A glutamine at the end of a helix sits at the heart of this site on the target, a bacterial toxin. All three binding loops (CDRs) of the starting nanobody reach it, and both its side chain and its backbone take part in hydrogen bonds. The structures and outcomes described here all come from computation, and none is an experimental observation.

Target sequence: MAIEFTDSAGKHGFTREDAIHAMQTPEVFTPHFDHSRTSGPDVAAWVGPARGGRTIEVFATLVPPDTVTVFHCMDVRATTIAKLNGERA

Starting nanobody: EVQLVESGGGVVQPGGSLRLSCAASGFTVSDYSMYWYRQAAGIERELIASIFINGRISYVDSVKGRFTISRDNSENTMYLQMNSLRAEDTGLYYCAAWVPPNPSNPDDLYFYWGQGTLVTVSS

Co-folded model of the target and the binder:
Amino acid sequence: MAIEFTDSAGKHGFTREDAIHAMQTPEVFTPHFDHSRTSGPDVAAWVGPARGGRTIEVFATLVPPDTVTVFHCMDVRATTIAKLNGERA
Amino acid sequence: EVQLVESGGGVVQPGGSLRLSCAASGFTVSDYSMYWYRQAAGIERELIASIFINGRISYVDSVKGRFTISRDNSENTMYLQMNSLRAEDTGLYYCAAWVPPNPSNPDDLYFYWGQGTLVTVSS
């Protein structure tokens, strides 16, 4: 099953290959990053290196059995790091 | 051809242990990120454990401290050691991986699943 990559995921100049590299070699990963709506699947988050070495954040839905959809990929933000580390309780 | 085959499921009493295996073919288990999911009746599959190329491991809170993911390259197999099993751990357990079907096109990754192995924790 191919990984889907939305138009919005490409808006910050990172490629499908950049996102995949970070997802395969993450510095940080959580399968439960955002629970803002109960009607949709959980958002998973990776922080890791793009192909060029820049640290990026990648958000995807991991909807078994068939679909992984990457909808967000950009340079990592401090707010994302804080959420992943639990620094703001 | 990429294939994943789970085994090791069975019936176990609460507090017991099982070791699940995910035998892989068509790729080397340490070269790609691999995952364990589970599905209870009437519930969506949930990711429970991940092991990444760089050796990082992630677990969901409900299994931390009880389950251990590992890989063995000599057997080309991923494992899930499940200890302190509870009734709520009952379900069908799947392994999964992101793997290129053709190694010559390594950026063309597909998400593969096994057929699942059933774990029943008797109440």

Around this residue, Gln24, the target presents Pro26 and Phe29 to CDR2, and its N-terminus and helix face to CDR3. Each variant carries swaps in the binder and is compared with the parent sequence, the best design up to that point. Numbering is sequential along each chain and follows no antibody scheme.

## Variant 1: positions 52 and 109

Swapping phenylalanine 52 to asparagine and leucine 109 to phenylalanine gives a large predicted loss. In the parent, Phe52 in CDR2 rests on the target's Pro26 and Phe29, and Leu109 in CDR3 on its Ile20 and Gln24. The variant cannot be placed reliably, and either swap could be responsible.

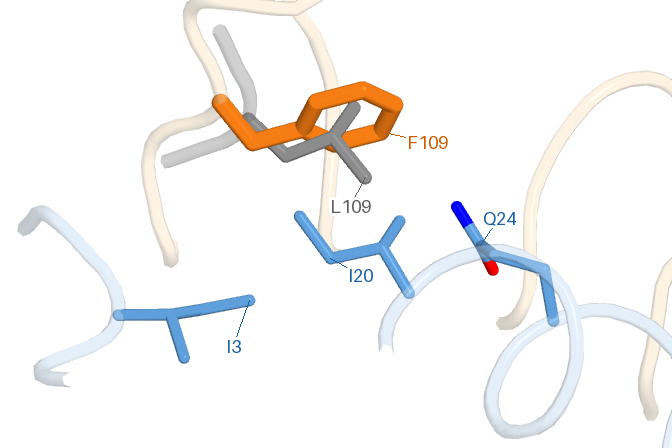
Leucine 109 to phenylalanine, overlaid on the parent's pose, with the old side chain gray, the new one orange and target Ile3, Ile20 and Gln24 blue. The close-ups each come from a single predicted structure, whose polar contacts are dashed; a bond that most other predictions lack is treated as absent in the text.

## Variant 2: positions 53 and 58

With isoleucine 53 to valine and serine 58 to asparagine, both in CDR2, the design ranks higher and becomes the parent sequence. Valine keeps isoleucine's backbone hydrogen bond to target Gln24 and its packing there and on Thr25. Asn58 still lies against target Phe29 and adds a hydrogen bond to its backbone. That bond may contribute, although neither swap is isolated.

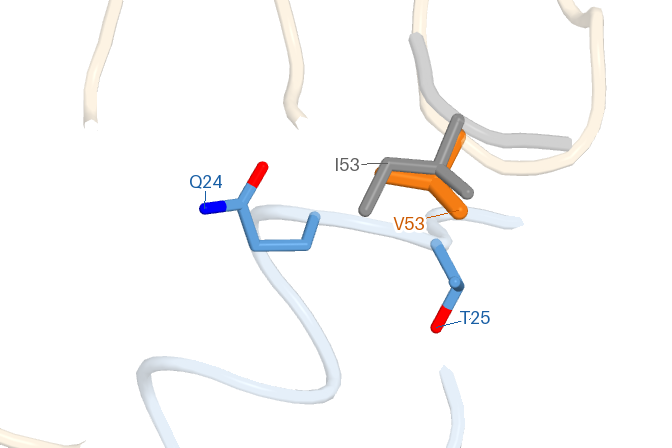
Isoleucine 53 to valine, beside target Gln24 and Thr25.

## Variant 3: positions 52 and 58

The calculation strongly disfavors phenylalanine 52 to asparagine combined with asparagine 58 to tryptophan. Both original residues touch target Phe29, and no dependable binding mode emerges without them. Losing one ring while adding a bulkier one nearby may spoil the fit.

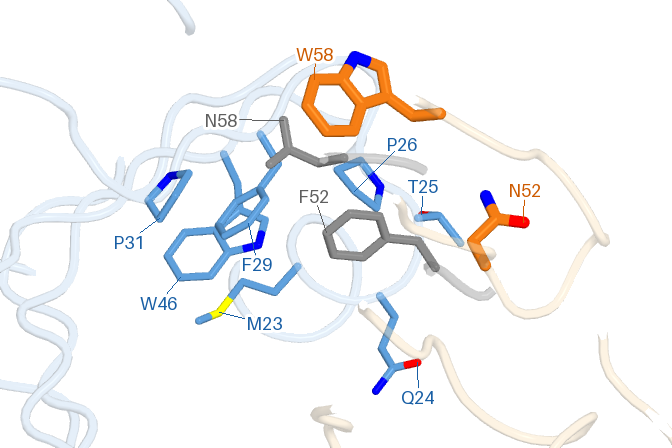
Phenylalanine 52 to asparagine and asparagine 58 to tryptophan, around target Pro26, Phe29 and Pro31.

## Variant 4: position 32

Tyrosine 32 to arginine, in CDR1, is predicted to be harmful. Either side chain only grazes target Gln24, but the binder's neighboring Ser33 loses a hydrogen bond to that residue, which suggests an indirect cost.

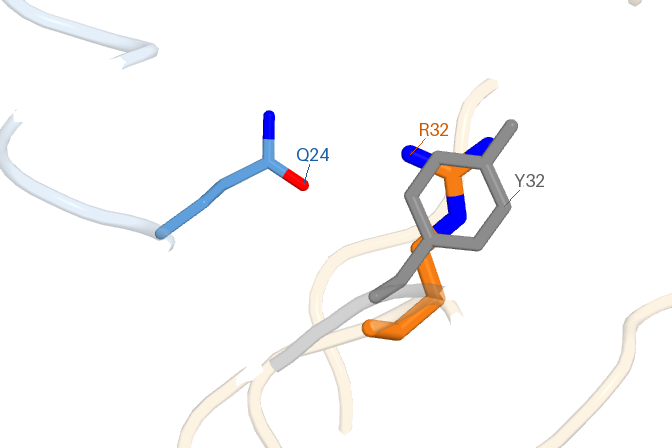
Tyrosine 32 to arginine, near target Gln24.

## Variant 5: positions 50 and 52

A variant with serine 50 to proline and phenylalanine 52 to asparagine ranks far lower. Ser50 only brushes target Phe29 in the parent, whereas Phe52 packs against it. Proline could distort the binder's strand and asparagine cannot replace a nonpolar ring, but there is no trustworthy pose to confirm either idea.

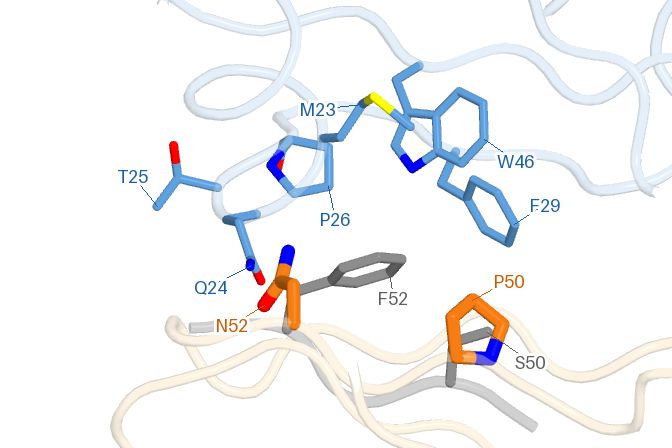
Serine 50 to proline and phenylalanine 52 to asparagine, overlaid on the parent's pose by target Pro26 and Phe29.

## Variant 6: position 54

Changing asparagine 54 to serine brings a predicted loss. The asparagine, in CDR2, hydrogen-bonds to the backbone of target Thr25 and Pro26. Serine, probably too short to do the same, makes only glancing contact, and a new bond from binder Ser33 to the target's Gln24 backbone does not compensate.

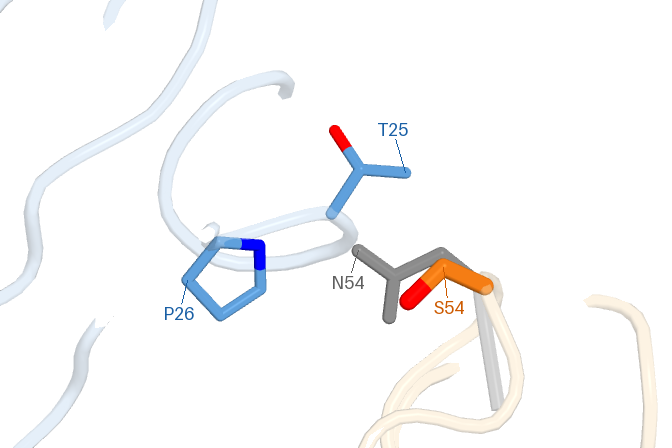
Asparagine 54 to serine, beside target Thr25 and Pro26.

## Variant 7: positions 56 and 111

Together, arginine 56 to valine and phenylalanine 111 to leucine are predicted to be beneficial, and both are carried forward. Val56 gives up arginine's packing and hydrogen bond at target Glu27, while Leu111 keeps the main-chain bond to target Met1. These contacts do not explain the gain.

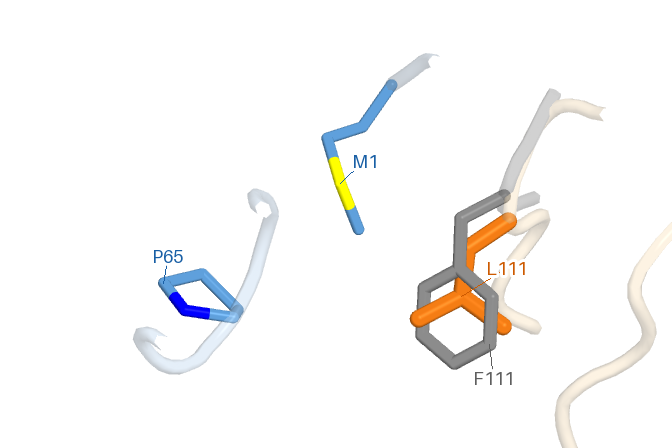
Phenylalanine 111 to leucine, with target Met1 and Pro65.

## Variant 8: positions 54 and 58

Swapping asparagine 54 to methionine and asparagine 58 to methionine is predicted to be strongly deleterious. The methionines still touch target Thr25 and Phe29, but the hydrogen bonds to the target backbone at Thr25, Pro26 and Phe29 disappear. This exposed backbone seems to need polar partners.

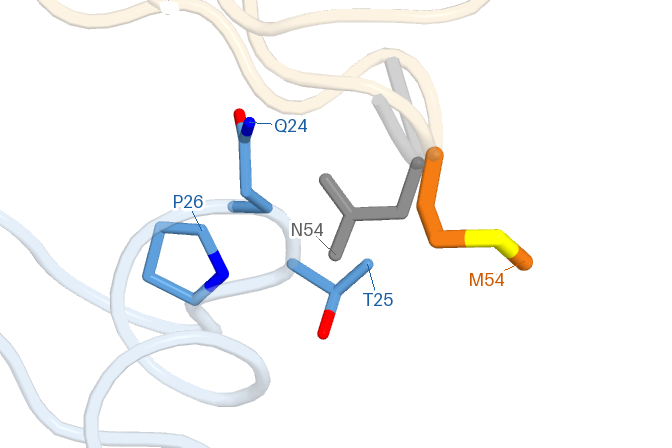
Asparagine 54 to methionine, against target Gln24, Thr25 and Pro26.

## Variant 9: positions 52 and 58

Phenylalanine 52 to tyrosine with asparagine 58 to tyrosine ranks lower. Tyr52 preserves the ring's contacts with target Gln24, Pro26 and Phe29. Tyr58 reaches target Pro31 but forfeits the hydrogen bond to Phe29, which may be a poor trade, although the new hydroxyl at position 52 could also matter.

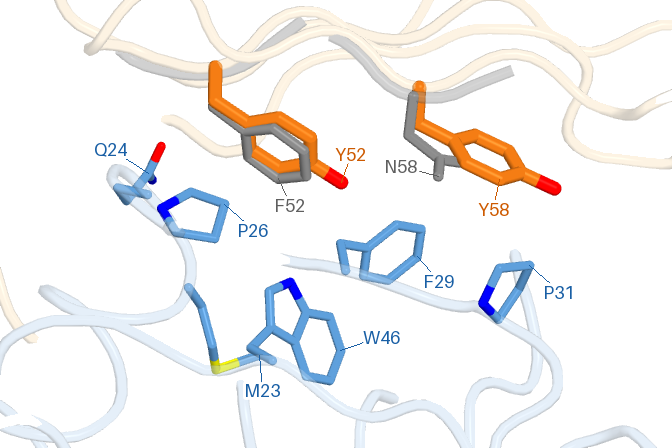
Phenylalanine 52 to tyrosine and asparagine 58 to tyrosine, near target Pro26, Phe29 and Pro31.

## Variant 10: positions 58 and 98

Asparagine 58 to serine plus tryptophan 98 to phenylalanine is predicted to be neutral, so the parent stays. Ser58 holds the bond to target Phe29 but no longer packs there. In CDR3, Phe98 retains target Ile3 and Val68, loses Met23 and bonds to Gln24 through its own backbone. Small losses and gains may cancel.

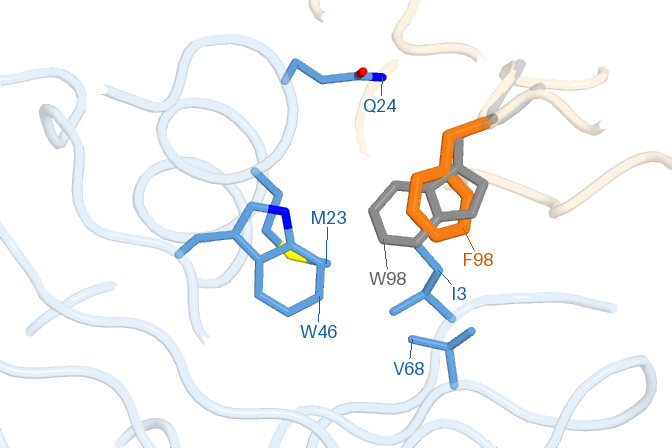
Tryptophan 98 to phenylalanine, among target Ile3, Met23, Gln24, Trp46 and Val68.

## Variant 11: position 107

Aspartate 107 to tryptophan yields a predicted gain and enters the parent sequence. The aspartate, in CDR3, forms a salt bridge with target Arg51 but also sits near the negative Glu17. Tryptophan lies against both and reaches target Ile20. Broader packing and relief of charge repulsion plausibly outweigh the lost salt bridge.

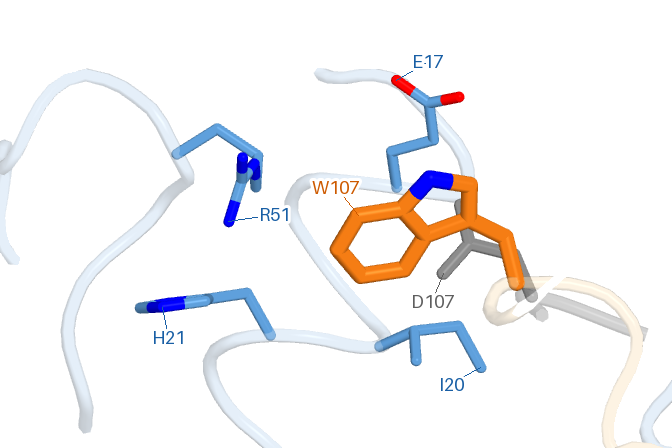
Aspartate 107 to tryptophan, against target Glu17, Ile20, His21 and Arg51.

## Variant 12: positions 104, 109 and 110

Serine 104 to aspartate, leucine 109 to methionine and tyrosine 110 to tryptophan leave the ranking about level and are not adopted. Position 104 has no lasting contact with the target in either form. Met109 packs as leucine does and adds a main-chain bond to target Ile3, while Trp110 takes over tyrosine's contacts with target Met1 and Ala2.

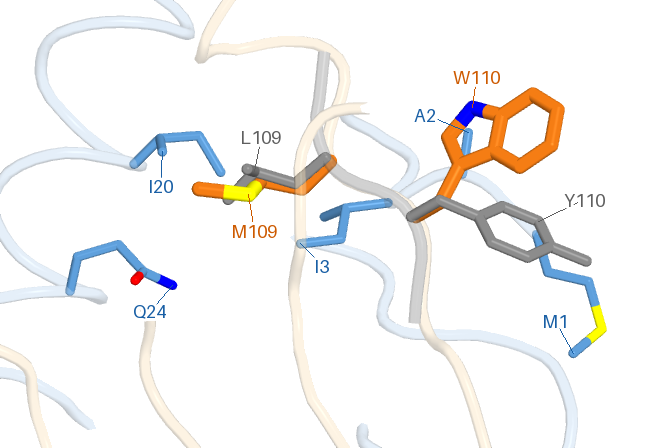
Leucine 109 to methionine and tyrosine 110 to tryptophan, by target Met1, Ala2, Ile3 and Ile20.

## Variant 13: position 110

Alone, tyrosine 110 to tryptophan is predicted to be harmless but no improvement, and the parent is unchanged. Either ring covers target Met1 and Ala2, so the larger one appears to find nothing more to hold.

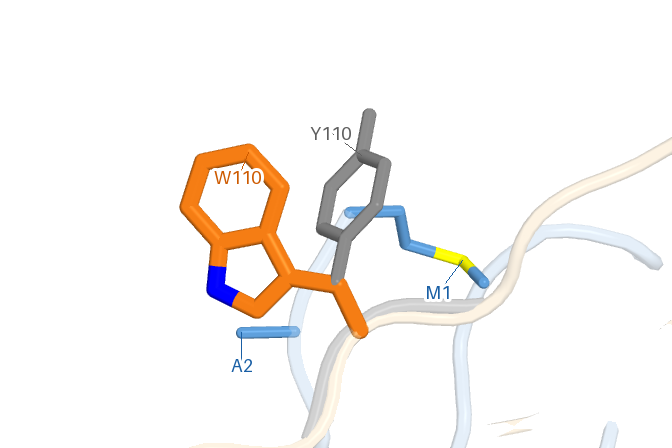
Tyrosine 110 to tryptophan, over target Met1 and Ala2.

## Variant 14: positions 52 and 98

A large predicted loss follows from phenylalanine 52 to leucine with tryptophan 98 to aspartate. In the parent, Trp98 meets a nonpolar patch of target Ile3, Met23, Trp46 and Val68. Burying a charge there is probably costly, as may be removing the ring from target Phe29, but the variant has no reliable pose to inspect.

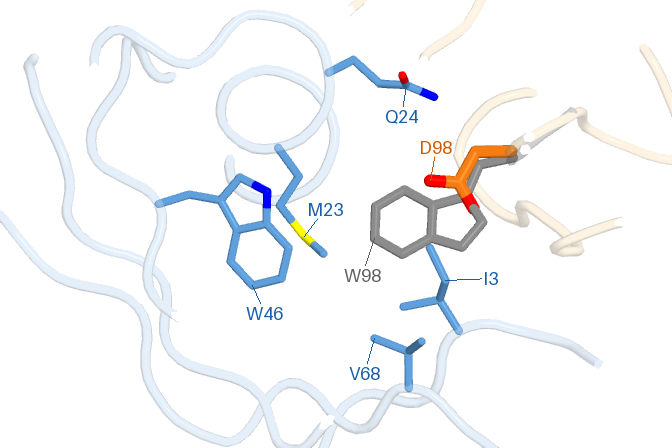
Tryptophan 98 to aspartate, overlaid on the parent's pose among target Ile3, Met23, Trp46 and Val68.

## Variant 15: positions 33 and 52

Serine 33 to isoleucine with phenylalanine 52 to valine is heavily disfavored, and the modelled complex becomes uncertain. Isoleucine lacks the hydroxyl that bonds to target Gln24, and valine is likely too small to span target Pro26 and Phe29. Their effects cannot be separated.

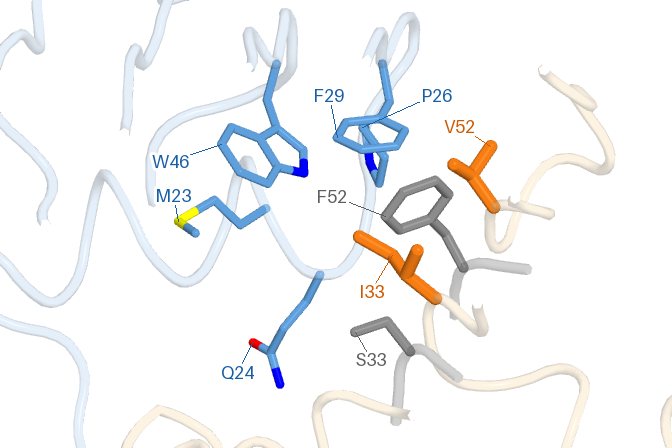
Serine 33 to isoleucine and phenylalanine 52 to valine, near target Gln24, Pro26 and Phe29.

## Variant 16: positions 58 and 109

The pairing of asparagine 58 to serine and leucine 109 to methionine ranks lower. Ser58 bonds to target Phe29 without packing on it, and Met109 loses target Ile3. Each swap has appeared in a neutral variant, so the cost may come from thinning both contacts at once.

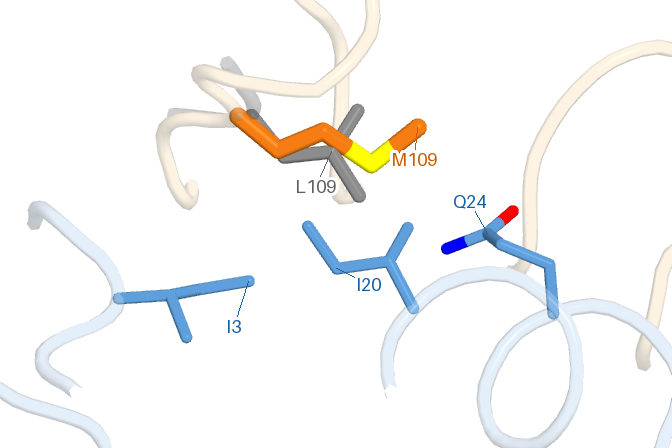
Leucine 109 to methionine, beside target Ile3, Ile20 and Gln24.

## Variant 17: position 98

Tryptophan 98 to leucine is predicted to be neutral, leaving the parent in place. Leucine still touches target Ile3 but lets go of Met23, Trp46 and Val68, while its backbone gains a bond to target Gln24. Filling this patch is apparently not essential.

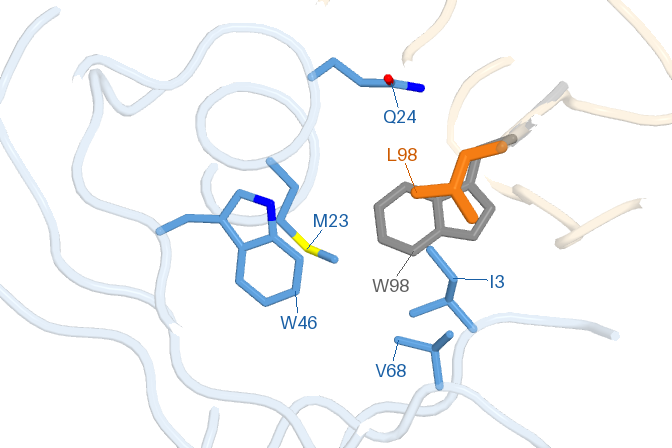
Tryptophan 98 to leucine, among target Ile3, Met23, Gln24, Trp46 and Val68.

## Variant 18: positions 98, 104 and 110

The calculation favors tryptophan 98 to leucine, serine 104 to aspartate and tyrosine 110 to tryptophan together, and all three are kept. Leu98 exchanges nonpolar packing for the backbone bond to target Gln24, Asp104 finds no stable partner, and Trp110 stays on target Met1 and Ala2. The binder's Arg45 also regains contact with target Pro64. Each swap has previously appeared in a neutral variant, and the contacts do not clearly explain why the combination helps.

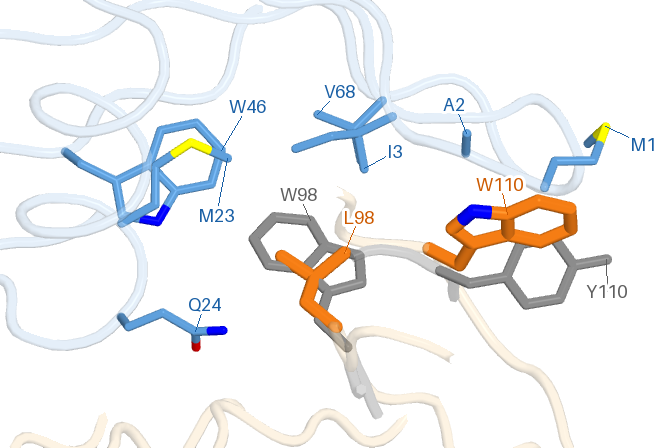
Tryptophan 98 to leucine and tyrosine 110 to tryptophan, with target Met1, Ala2, Ile3 and Gln24.

## What the target asks of a binder

Variant 18 is the best design overall. It ranks far higher than the starting nanobody, and its interface is predicted with confidence.

Final sequence: EVQLVESGGGVVQPGGSLRLSCAASGFTVSDYSMYWYRQAAGIERELIASIFVNGVINYVDSVKGRFTISRDNSENTMYLQMNSLRAEDTGLYYCAALVPPNPDNPWDLWLYWGQGTLVTVSS

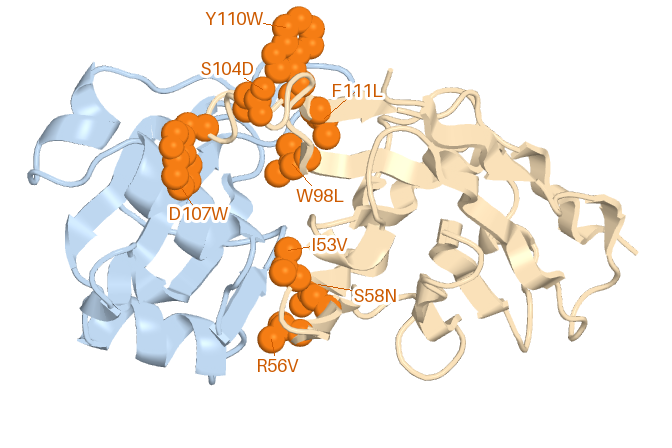
The final complex, with the target pale blue, the binder pale orange and side chains that differ from the start as orange spheres.

The retained swaps give Val53, Val56, Asn58, Leu98, Asp104, Trp107, Trp110 and Leu111. The predictions favor a binder that surrounds target Gln24 with hydrogen bonds, here from Ser33 and the backbones of residues 53 and 98. In CDR2 they favor phenylalanine at 52, against target Pro26 and Phe29, flanked by asparagines at 54 and 58 that both pack and bond to the target backbone.

In CDR3, the preference is for tryptophan over aspartate at 107, near target Glu17. Leucine suits 109, either tyrosine or tryptophan serves at 110, and the backbones of 109 and 111 pair with the target's N-terminal residues. Position 98 accepts nonpolar side chains of several sizes. Framework residues complete the interface, with Leu47 on target Phe29 and Pro31, and Tyr37, Arg45 and Trp113 around target Pro64.

The predictions disfavor arginine at 32, serine at 54, and combinations that remove the hydrogen bonds made by 54 or 58. Above all, they argue for keeping the ring at 52: every variant without it ranks far lower, although each also carries a second swap.